Scientist: What surface does this minibinder cover on ATP synthase subunit delta from Membranihabitans?

Colleague: Its two helices lie across a mostly helical patch, where hydrophobic side chains are bordered by charged ones. All structures and binding effects here are computed, not measured.

Scientist: The target sequence is MASVRVAERYSRSLLDLAIETSKVDQVFDDMTLFKGSLASRDLANLLLNPTVRGEKKNAILQKIFADAWSPLTLKFVEVVTRKGREDVLPDMVDTFFQQYNEYKGITQVVVTSAKPLDAKTLDRIKEKVKASGTTKPNIEIQTKVDPNLIGGFILEYNNKQYDASVRGKLNKLKQKLVN

The starting binder, on which the swaps begin, is DLKRLERLKRKLGKALDELIKDFKNDGNSEDGLLILTIAFSVFTQIFKFFIEKYRERERERERREREG

The two are predicted to dock like this:
């Protein structure tokens, strides 16, 4: 089972190396490609399959990403896989983005809503987040739609969640009635 | 933008062509088929990921123009 703390160490090492060698933009692009690729069930199954040897997993990854990733990223993945820790690679991509945003002074805000939000509502959310005084100067908003919220929205930033959804309110009411 | 999507499409297409070539040169092996299957799935998901990012940027641009 992969640990977030292990993933953080690997992503920190990758980011530090990228900074040291002036390859941050290239490695960022590679991690963006990796993030997109992890939606593949076939890739996820390969990475998590305990019966496939690490050497074979690495050979497959190197072949698939030979023309997509920079040499630094290819070597890093080889080292991780050779140590038998390819299981942390999916989490490492996420922790890399968190550390990259800190390095660049960016706060990413994820807004999940039951229906697509109009521009007016998104601007109000952005202003409220800025007014909190807890964000980096550069705010990037990412939107998601989840009809299961029924209404309202959920904000996620700075590793915290602010649930202002109708589903959340109903769940809290249910908790009060049980206790 | 569109130029970045076109470069990505070309890059992924070239990578896929090389994998198909390797698969045929390897005599249509089971390992070669596995690699090709995973690569096709991966490249499809990468392209979908970037299309969604492009569409979101276009939606945001249209919203700002309407408001400006």
């Amino acid at each position: 089972m992969a640990s977030v703390r292990v993933a953080e160490r690997y992503s920190r090492s990758l980011l530090d190396l990228a900074i040291e060698t002036s390859k941050v933009d290239q490695v960022f692009d590679d991690m963006t490609l990796f993030k997109g690729s992890l939606a593949s069930r076939d890739l996820a199954n390969l990475l998590l399959n305990p019966t496939v040897r690490g050497e074979k997993k690495n050979a497959i990854l190197q072949k698939i990403f030979a023309d997509a990733w920079s040499p630094l990223t290819l070597k890093f993945v080889e080292v991780v896989t050779r140590k038998g820790r390819e299981d942390v690679l999916p989490d490492m991509v996420d922790t890399f983005f968190q550390q990259y945003n800190e390095y660049k002074g960016i706060t990413q805000v994820v807004v999940t809503s039951a229906k697509p939000l109009d521009a007016k509502t998104l601007d109000r959310i952005k202003e409220k987040v800025k007014a909190s005084g807890t964000t980096k100067p550069n705010i990037e908003i990412q939107t998601k739609v989840d009809p299961n919220l029924i209404g309202g929205f959920i904000l996620e930033y700075n590793n915290k969640q602010y649930d202002a959804s109708v589903r959340g309110k109903l769940n809290k009411l249910k908790q009060k009635l049980v206790n | 933008d569109l130029k970045r999507l076109e470069r990505l499409k070309r890059k992924l297409g070239k990578a896929l062509d090389e994998l198909i070539k390797d698969f045929k040169n390897d005599g249509n092996s089971e390992d070669g088929l596995l690699i090709l299957t995973i690569a096709f799935s991966v490249f499809t998901q990468i392209f979908k990921f970037f299309i969604e990012k492009y569409r979101e940027r276009e939606r945001e641009r249209e919203r700002r123009e309407r408001e400006g």

The first round changes phenylalanine 50 to aspartate, arginine 63 to isoleucine and glutamate 67 to isoleucine, all in helix 2. Phe50 rests on target Thr32 and Leu33; Arg63 meets target Ala119, which Glu67 grazes. Is this a worse binder?

Colleague: Yes, it is predicted to bind far worse. No reliable pose emerges, but a charge beside target Leu33 is plausibly costly. The start remains the running best.

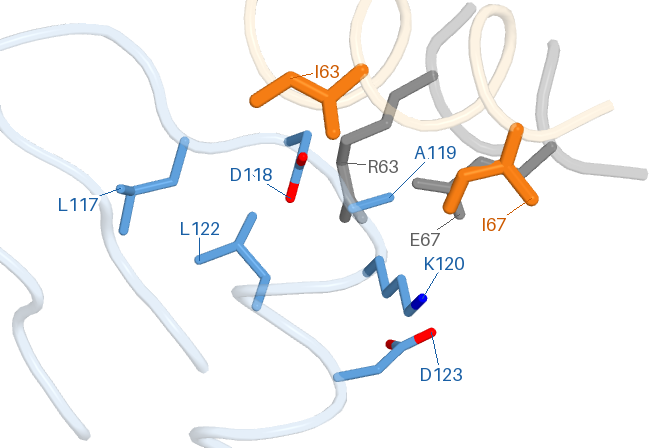
Arginine 63 to isoleucine and glutamate 67 to isoleucine near target Ala119 and Leu122, with old side chains gray, new ones orange and target residues blue. The close-ups each come from a single predicted structure, whose polar contacts are dashed; some don't hold up in repeat predictions, and the text doesn't count them.

Scientist: Next come leucine 8 to glutamine, isoleucine 38 to valine, alanine 39 to threonine and phenylalanine 50 to leucine. Leu8 grazes target Leu33, Ile38 contacts target Asp42, Leu43, Leu46 and Ile64, and Ala39 shares Ile64. Is binding left intact?

Colleague: No, predicted binding is severely impaired, with no dependable pose. Lost hydrophobic packing may be responsible, though no swap is isolated.

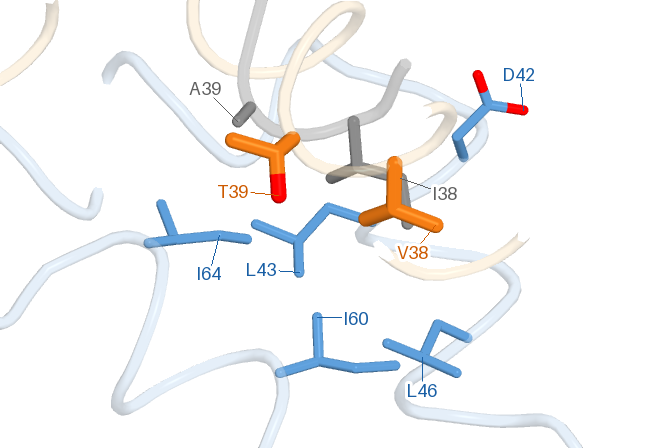
Isoleucine 38 to valine and alanine 39 to threonine near target Leu43, Leu46 and Ile64.

Scientist: Take glutamate 6 to alanine, aspartate 22 to serine, threonine 44 to glycine and glutamate 56 to arginine. Only Asp22, in helix 1, has a steady partner, salt-bridging target Lys63. Does affinity fall?

Colleague: Yes, predicted affinity falls. Ser22 hydrogen-bonds to that lysine but cannot pair charges, and glycine may loosen helix 2.

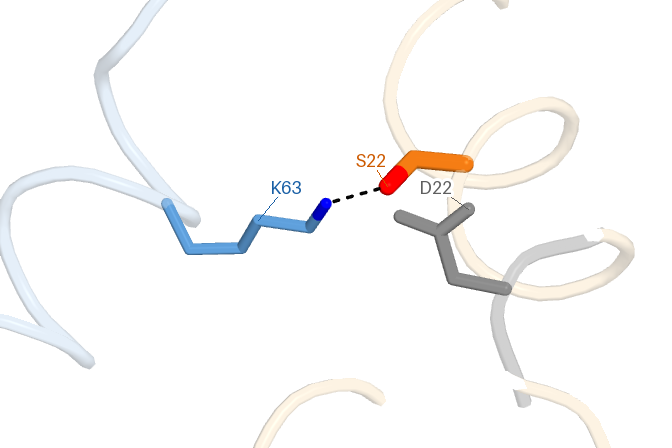
Aspartate 22 to serine beside target Lys63.

Scientist: What about leucine 34 to tyrosine, phenylalanine 43 to glutamate and phenylalanine 49 to tyrosine? Leu34 touches target Ile60, Phe43 target Ile64, and Phe49 target Lys35 and Gly36. Is binding enhanced?

Colleague: No, modelled binding is reduced. Tyr49 keeps the same partners, while Tyr34 shifts to target Leu46 and Glu43 makes no steady contact, so those two seem likelier causes.

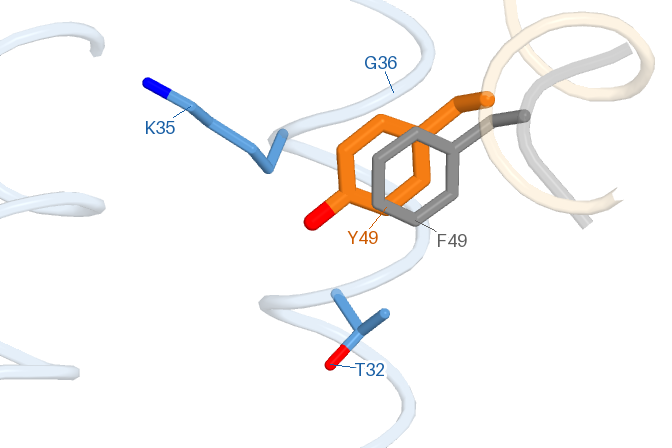
Phenylalanine 49 to tyrosine by target Thr32, Lys35 and Gly36.

Scientist: Consider threonine 37 to lysine, phenylalanine 50 to histidine, glutamate 56 to tyrosine and arginine 64 to glutamate. Besides Phe50's packing, there is only Thr37 brushing target Asp42. Is this worth pursuing?

Colleague: No, it is expected to bind worse. His50 only skims target Leu33, suggesting a polar ring suits that spot poorly. Lys37 and Tyr56 make just glancing contacts.

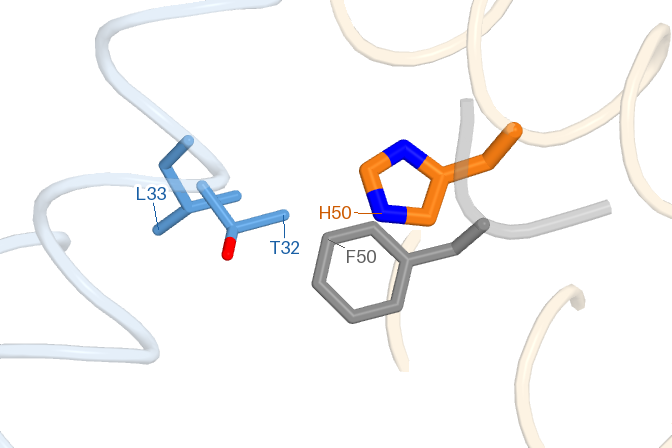
Phenylalanine 50 to histidine beside target Thr32 and Leu33.

Scientist: This round has isoleucine 38 to leucine, glutamine 45 to glutamate and glutamate 56 to aspartate. Ile38 sits in the hydrophobic patch, and Gln45 lies against target Ala39 and Ser40. Is it likely to hurt?

Colleague: Yes, the prediction is that it hurts. Leu38 misses target Leu46, while Glu45 keeps its contacts but adds charge. Either could contribute.

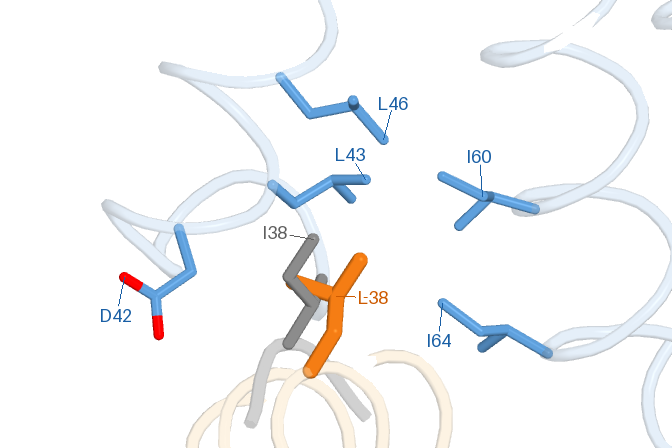
Isoleucine 38 to leucine among target Leu43, Leu46 and Ile64.

Scientist: Now leucine 19 to aspartate, valine 42 to isoleucine and arginine 63 to tryptophan. Leu19 touches target Lys63, Val42 target Ser37, Leu43 and Phe65, and Arg63 target Ala119. Is this worse than the running best?

Colleague: Yes, far worse in the predictions, without a trustworthy pose. Aspartate may disrupt nonpolar packing, or isoleucine may crowd the valine's site.

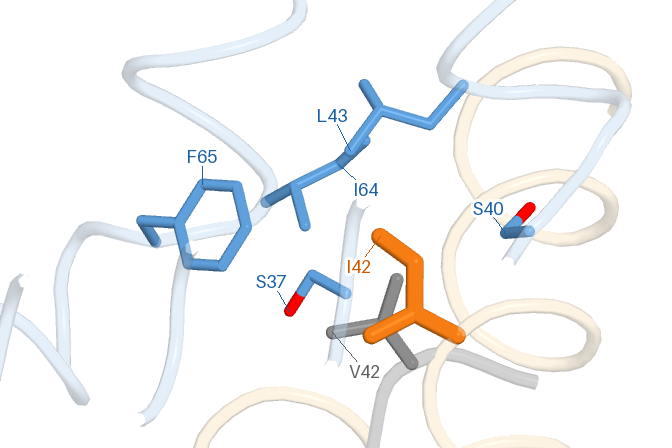
Valine 42 to isoleucine near target Ser37, Leu43 and Phe65.

Scientist: Then glutamate 18 to lysine, aspartate 31 to leucine and glutamate 58 to arginine. Only Asp31, early in helix 2, has a steady contact, a salt bridge to target Lys56. Does binding survive?

Colleague: Yes, and it is predicted to improve, making this the running best. Lys18 pairs with target Asp67, and Leu31 settles on target Ile60. The charge pair, the hydrophobic contact or both may outweigh the lost bridge.

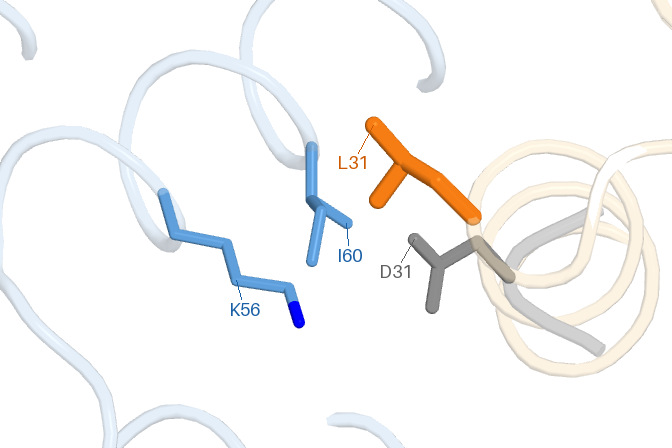
Aspartate 31 to leucine near target Lys56 and Ile60.

Scientist: On that design come leucine 19 to glutamate, leucine 34 to isoleucine and phenylalanine 43 to alanine. The old residues meet target Lys63, Ile60 and Ile64, respectively. Is affinity reduced?

Colleague: Yes, computed affinity drops sharply, and the binder cannot be placed reliably. Removing two large hydrophobic side chains may undermine both interface and fold.

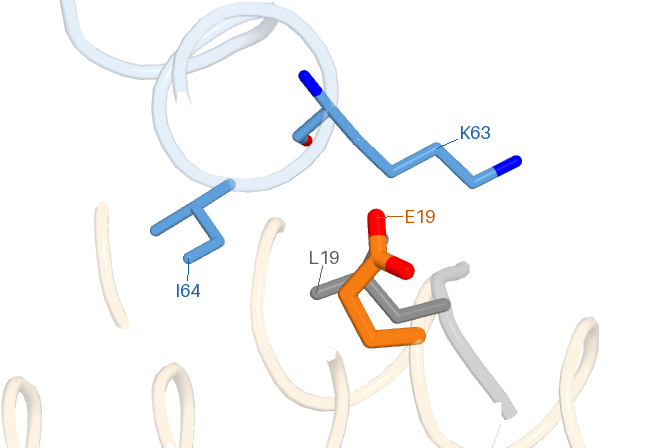
Leucine 19 to glutamate near target Lys63 and Ile64.

Scientist: Next are phenylalanine 49 to tyrosine, phenylalanine 50 to leucine and lysine 53 to glutamate. The rings cover target Thr32, Leu33, Lys35 and Gly36, and Lys53 grazes that threonine. Does this enhance binding?

Colleague: No, predicted binding is about the same, so the swaps are dropped. Tyr49 holds its contacts and Leu50 touches only lightly. Binder Arg4 gains a bridge to target Asp29 while binder Lys18 loses its own, so gains and losses may cancel.

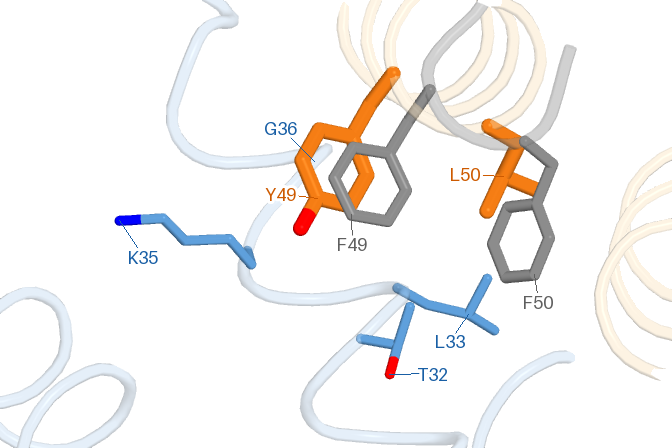
Phenylalanine 49 to tyrosine and phenylalanine 50 to leucine by target Thr32, Leu33, Lys35 and Gly36.

Scientist: Suppose phenylalanine 49 to tyrosine and phenylalanine 50 to leucine come instead with aspartate 22 to glutamate, at the bridge to target Lys63. Is that worth pursuing?

Colleague: Yes, it is predicted to bind better and becomes the running best. Glu22 keeps the bridge, Tyr49 adds target Thr32, and binder Arg4 engages target Phe28, Asp29 and Thr32. Comparison with the previous round points to glutamate's longer reach, keeping binder Lys53, or both.

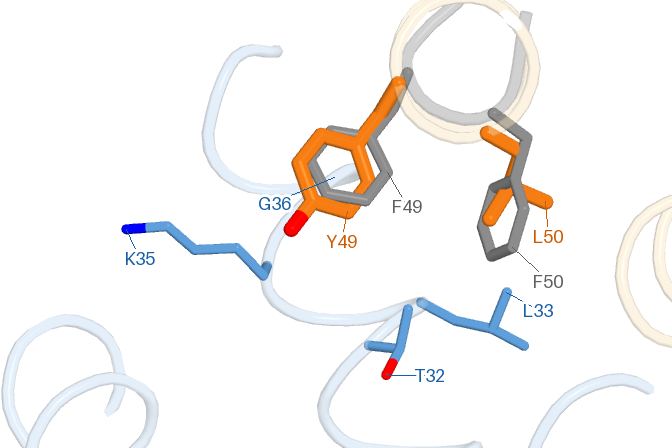
Phenylalanine 49 to tyrosine and phenylalanine 50 to leucine against target Thr32, Leu33, Lys35 and Gly36.

Scientist: Now leucine 12 to alanine, leucine 16 to tyrosine and aspartate 26 to glutamate in helix 1, plus asparagine 28 to aspartate in the loop. None steadily touches the target. Are these likely to hurt?

Colleague: No, they are expected to help, and all carry forward. Glu26 just brushes target Lys63, and the others still lack steady partners. The contacts don't explain the gain.

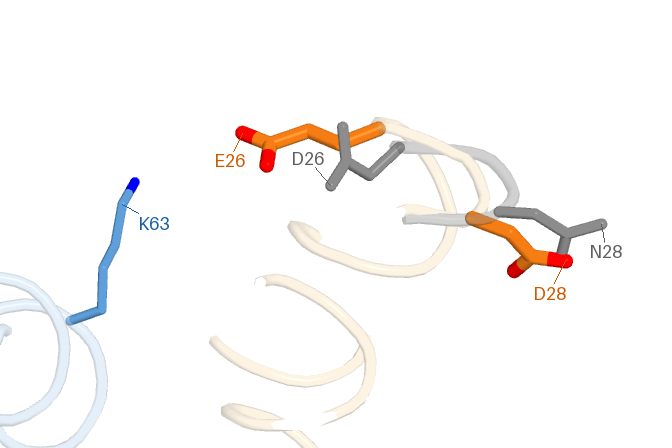
Aspartate 26 to glutamate and asparagine 28 to aspartate near target Lys63.

Scientist: Take arginine 7 to tyrosine, leucine 31 to tryptophan and isoleucine 38 to leucine. Arg7 bridges to target Asp29, Leu31 meets target Ile60, and Ile38 fills the hydrophobic patch. Is this a worse binder?

Colleague: No, modelled binding is about the same, and the running best stands. Tyr7 gives up the bridge and Leu38 again misses target Leu46, but Trp31 spans target Ala59 and Ile60, perhaps compensating.

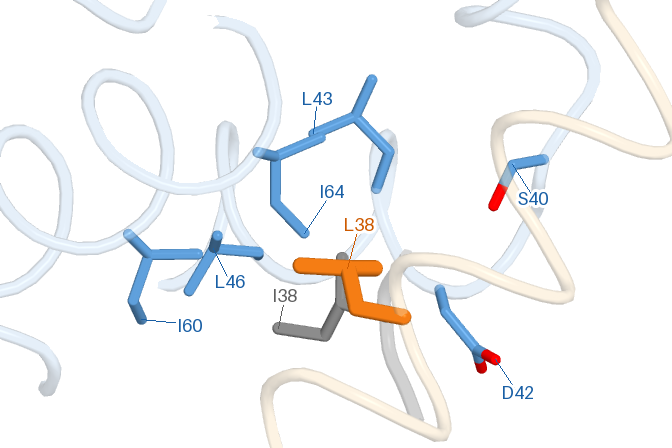
Isoleucine 38 to leucine beside target Asp42, Leu43, Leu46 and Ile64.

Scientist: What of alanine 15 to asparagine, glutamine 45 to alanine and tyrosine 49 to tryptophan? Ala15 lies against target Asp67 and Ala68, Gln45 against target Ala39 and Ser40, and Tyr49 against target Thr32, Lys35 and Gly36. Does binding stay intact?

Colleague: No, it is predicted to suffer greatly. Yet all three keep their partners, and Asn15 adds hydrogen bonds to the target backbone. The contacts offer no clear cause, though burying a polar amide can cost more than its bonds repay.

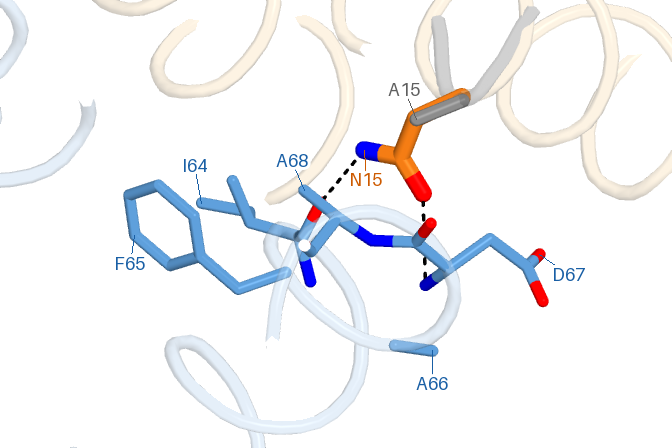
Alanine 15 to asparagine near target Ile64, Asp67 and Ala68.

Scientist: Consider threonine 37 to lysine, isoleucine 46 to serine and arginine 63 to aspartate. Thr37 skims target Asp42, Ile46 contacts target Leu33 and Ser37, and Arg63 now meets target Leu122. Does affinity decline?

Colleague: Yes, computed affinity declines. Lys37 leans on target Asp42, Ser46 hydrogen-bonds to the target backbone, and Asp63 loses contact. Those polar bonds may not replace isoleucine's packing, although the swaps aren't separated.

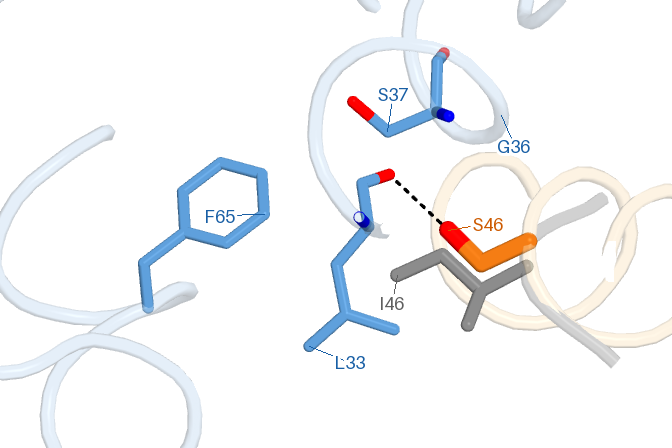
Isoleucine 46 to serine near target Leu33, Ser37 and Phe65.

Scientist: Which design is best overall?

Colleague: The one from round twelve, which also carries the swaps of rounds eight and eleven and is predicted to bind far better than the start. Its sequence is DLKRLERLKRKAGKAYDKLIKEFKNEGDSELGLLILTIAFSVFTQIFKYLIEKYRERRRERERREREG

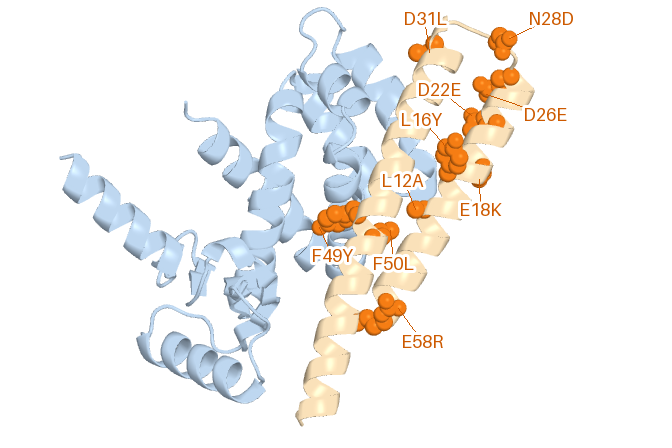
The final complex, with the target pale blue, the binder pale orange and side chains that differ from the start as orange spheres.

Scientist: So what does this target want from a binder?

Colleague: The predictions favor a hydrophobic face on helix 2: binder Leu31, Ile35, Ile38, Val42 and Ile46 covering target Leu33, Leu43, Leu46, Ile60, Ile64 and Phe65. Alongside, polar Ser41 and Gln45 meet target Ser40, binder position 49 takes phenylalanine or tyrosine, and 50 takes phenylalanine or leucine.

On helix 1 they favor a small Ala15 and complementary charges: Arg4 and Arg7 for target Asp29, Lys11 for target Asp30, Lys18 for target Asp67, and Glu22 for target Lys63.

They disfavor acidic residues at binder positions 19 and 43 and polar ones at 46 and 50, though each warning is inferred from swaps made in combination.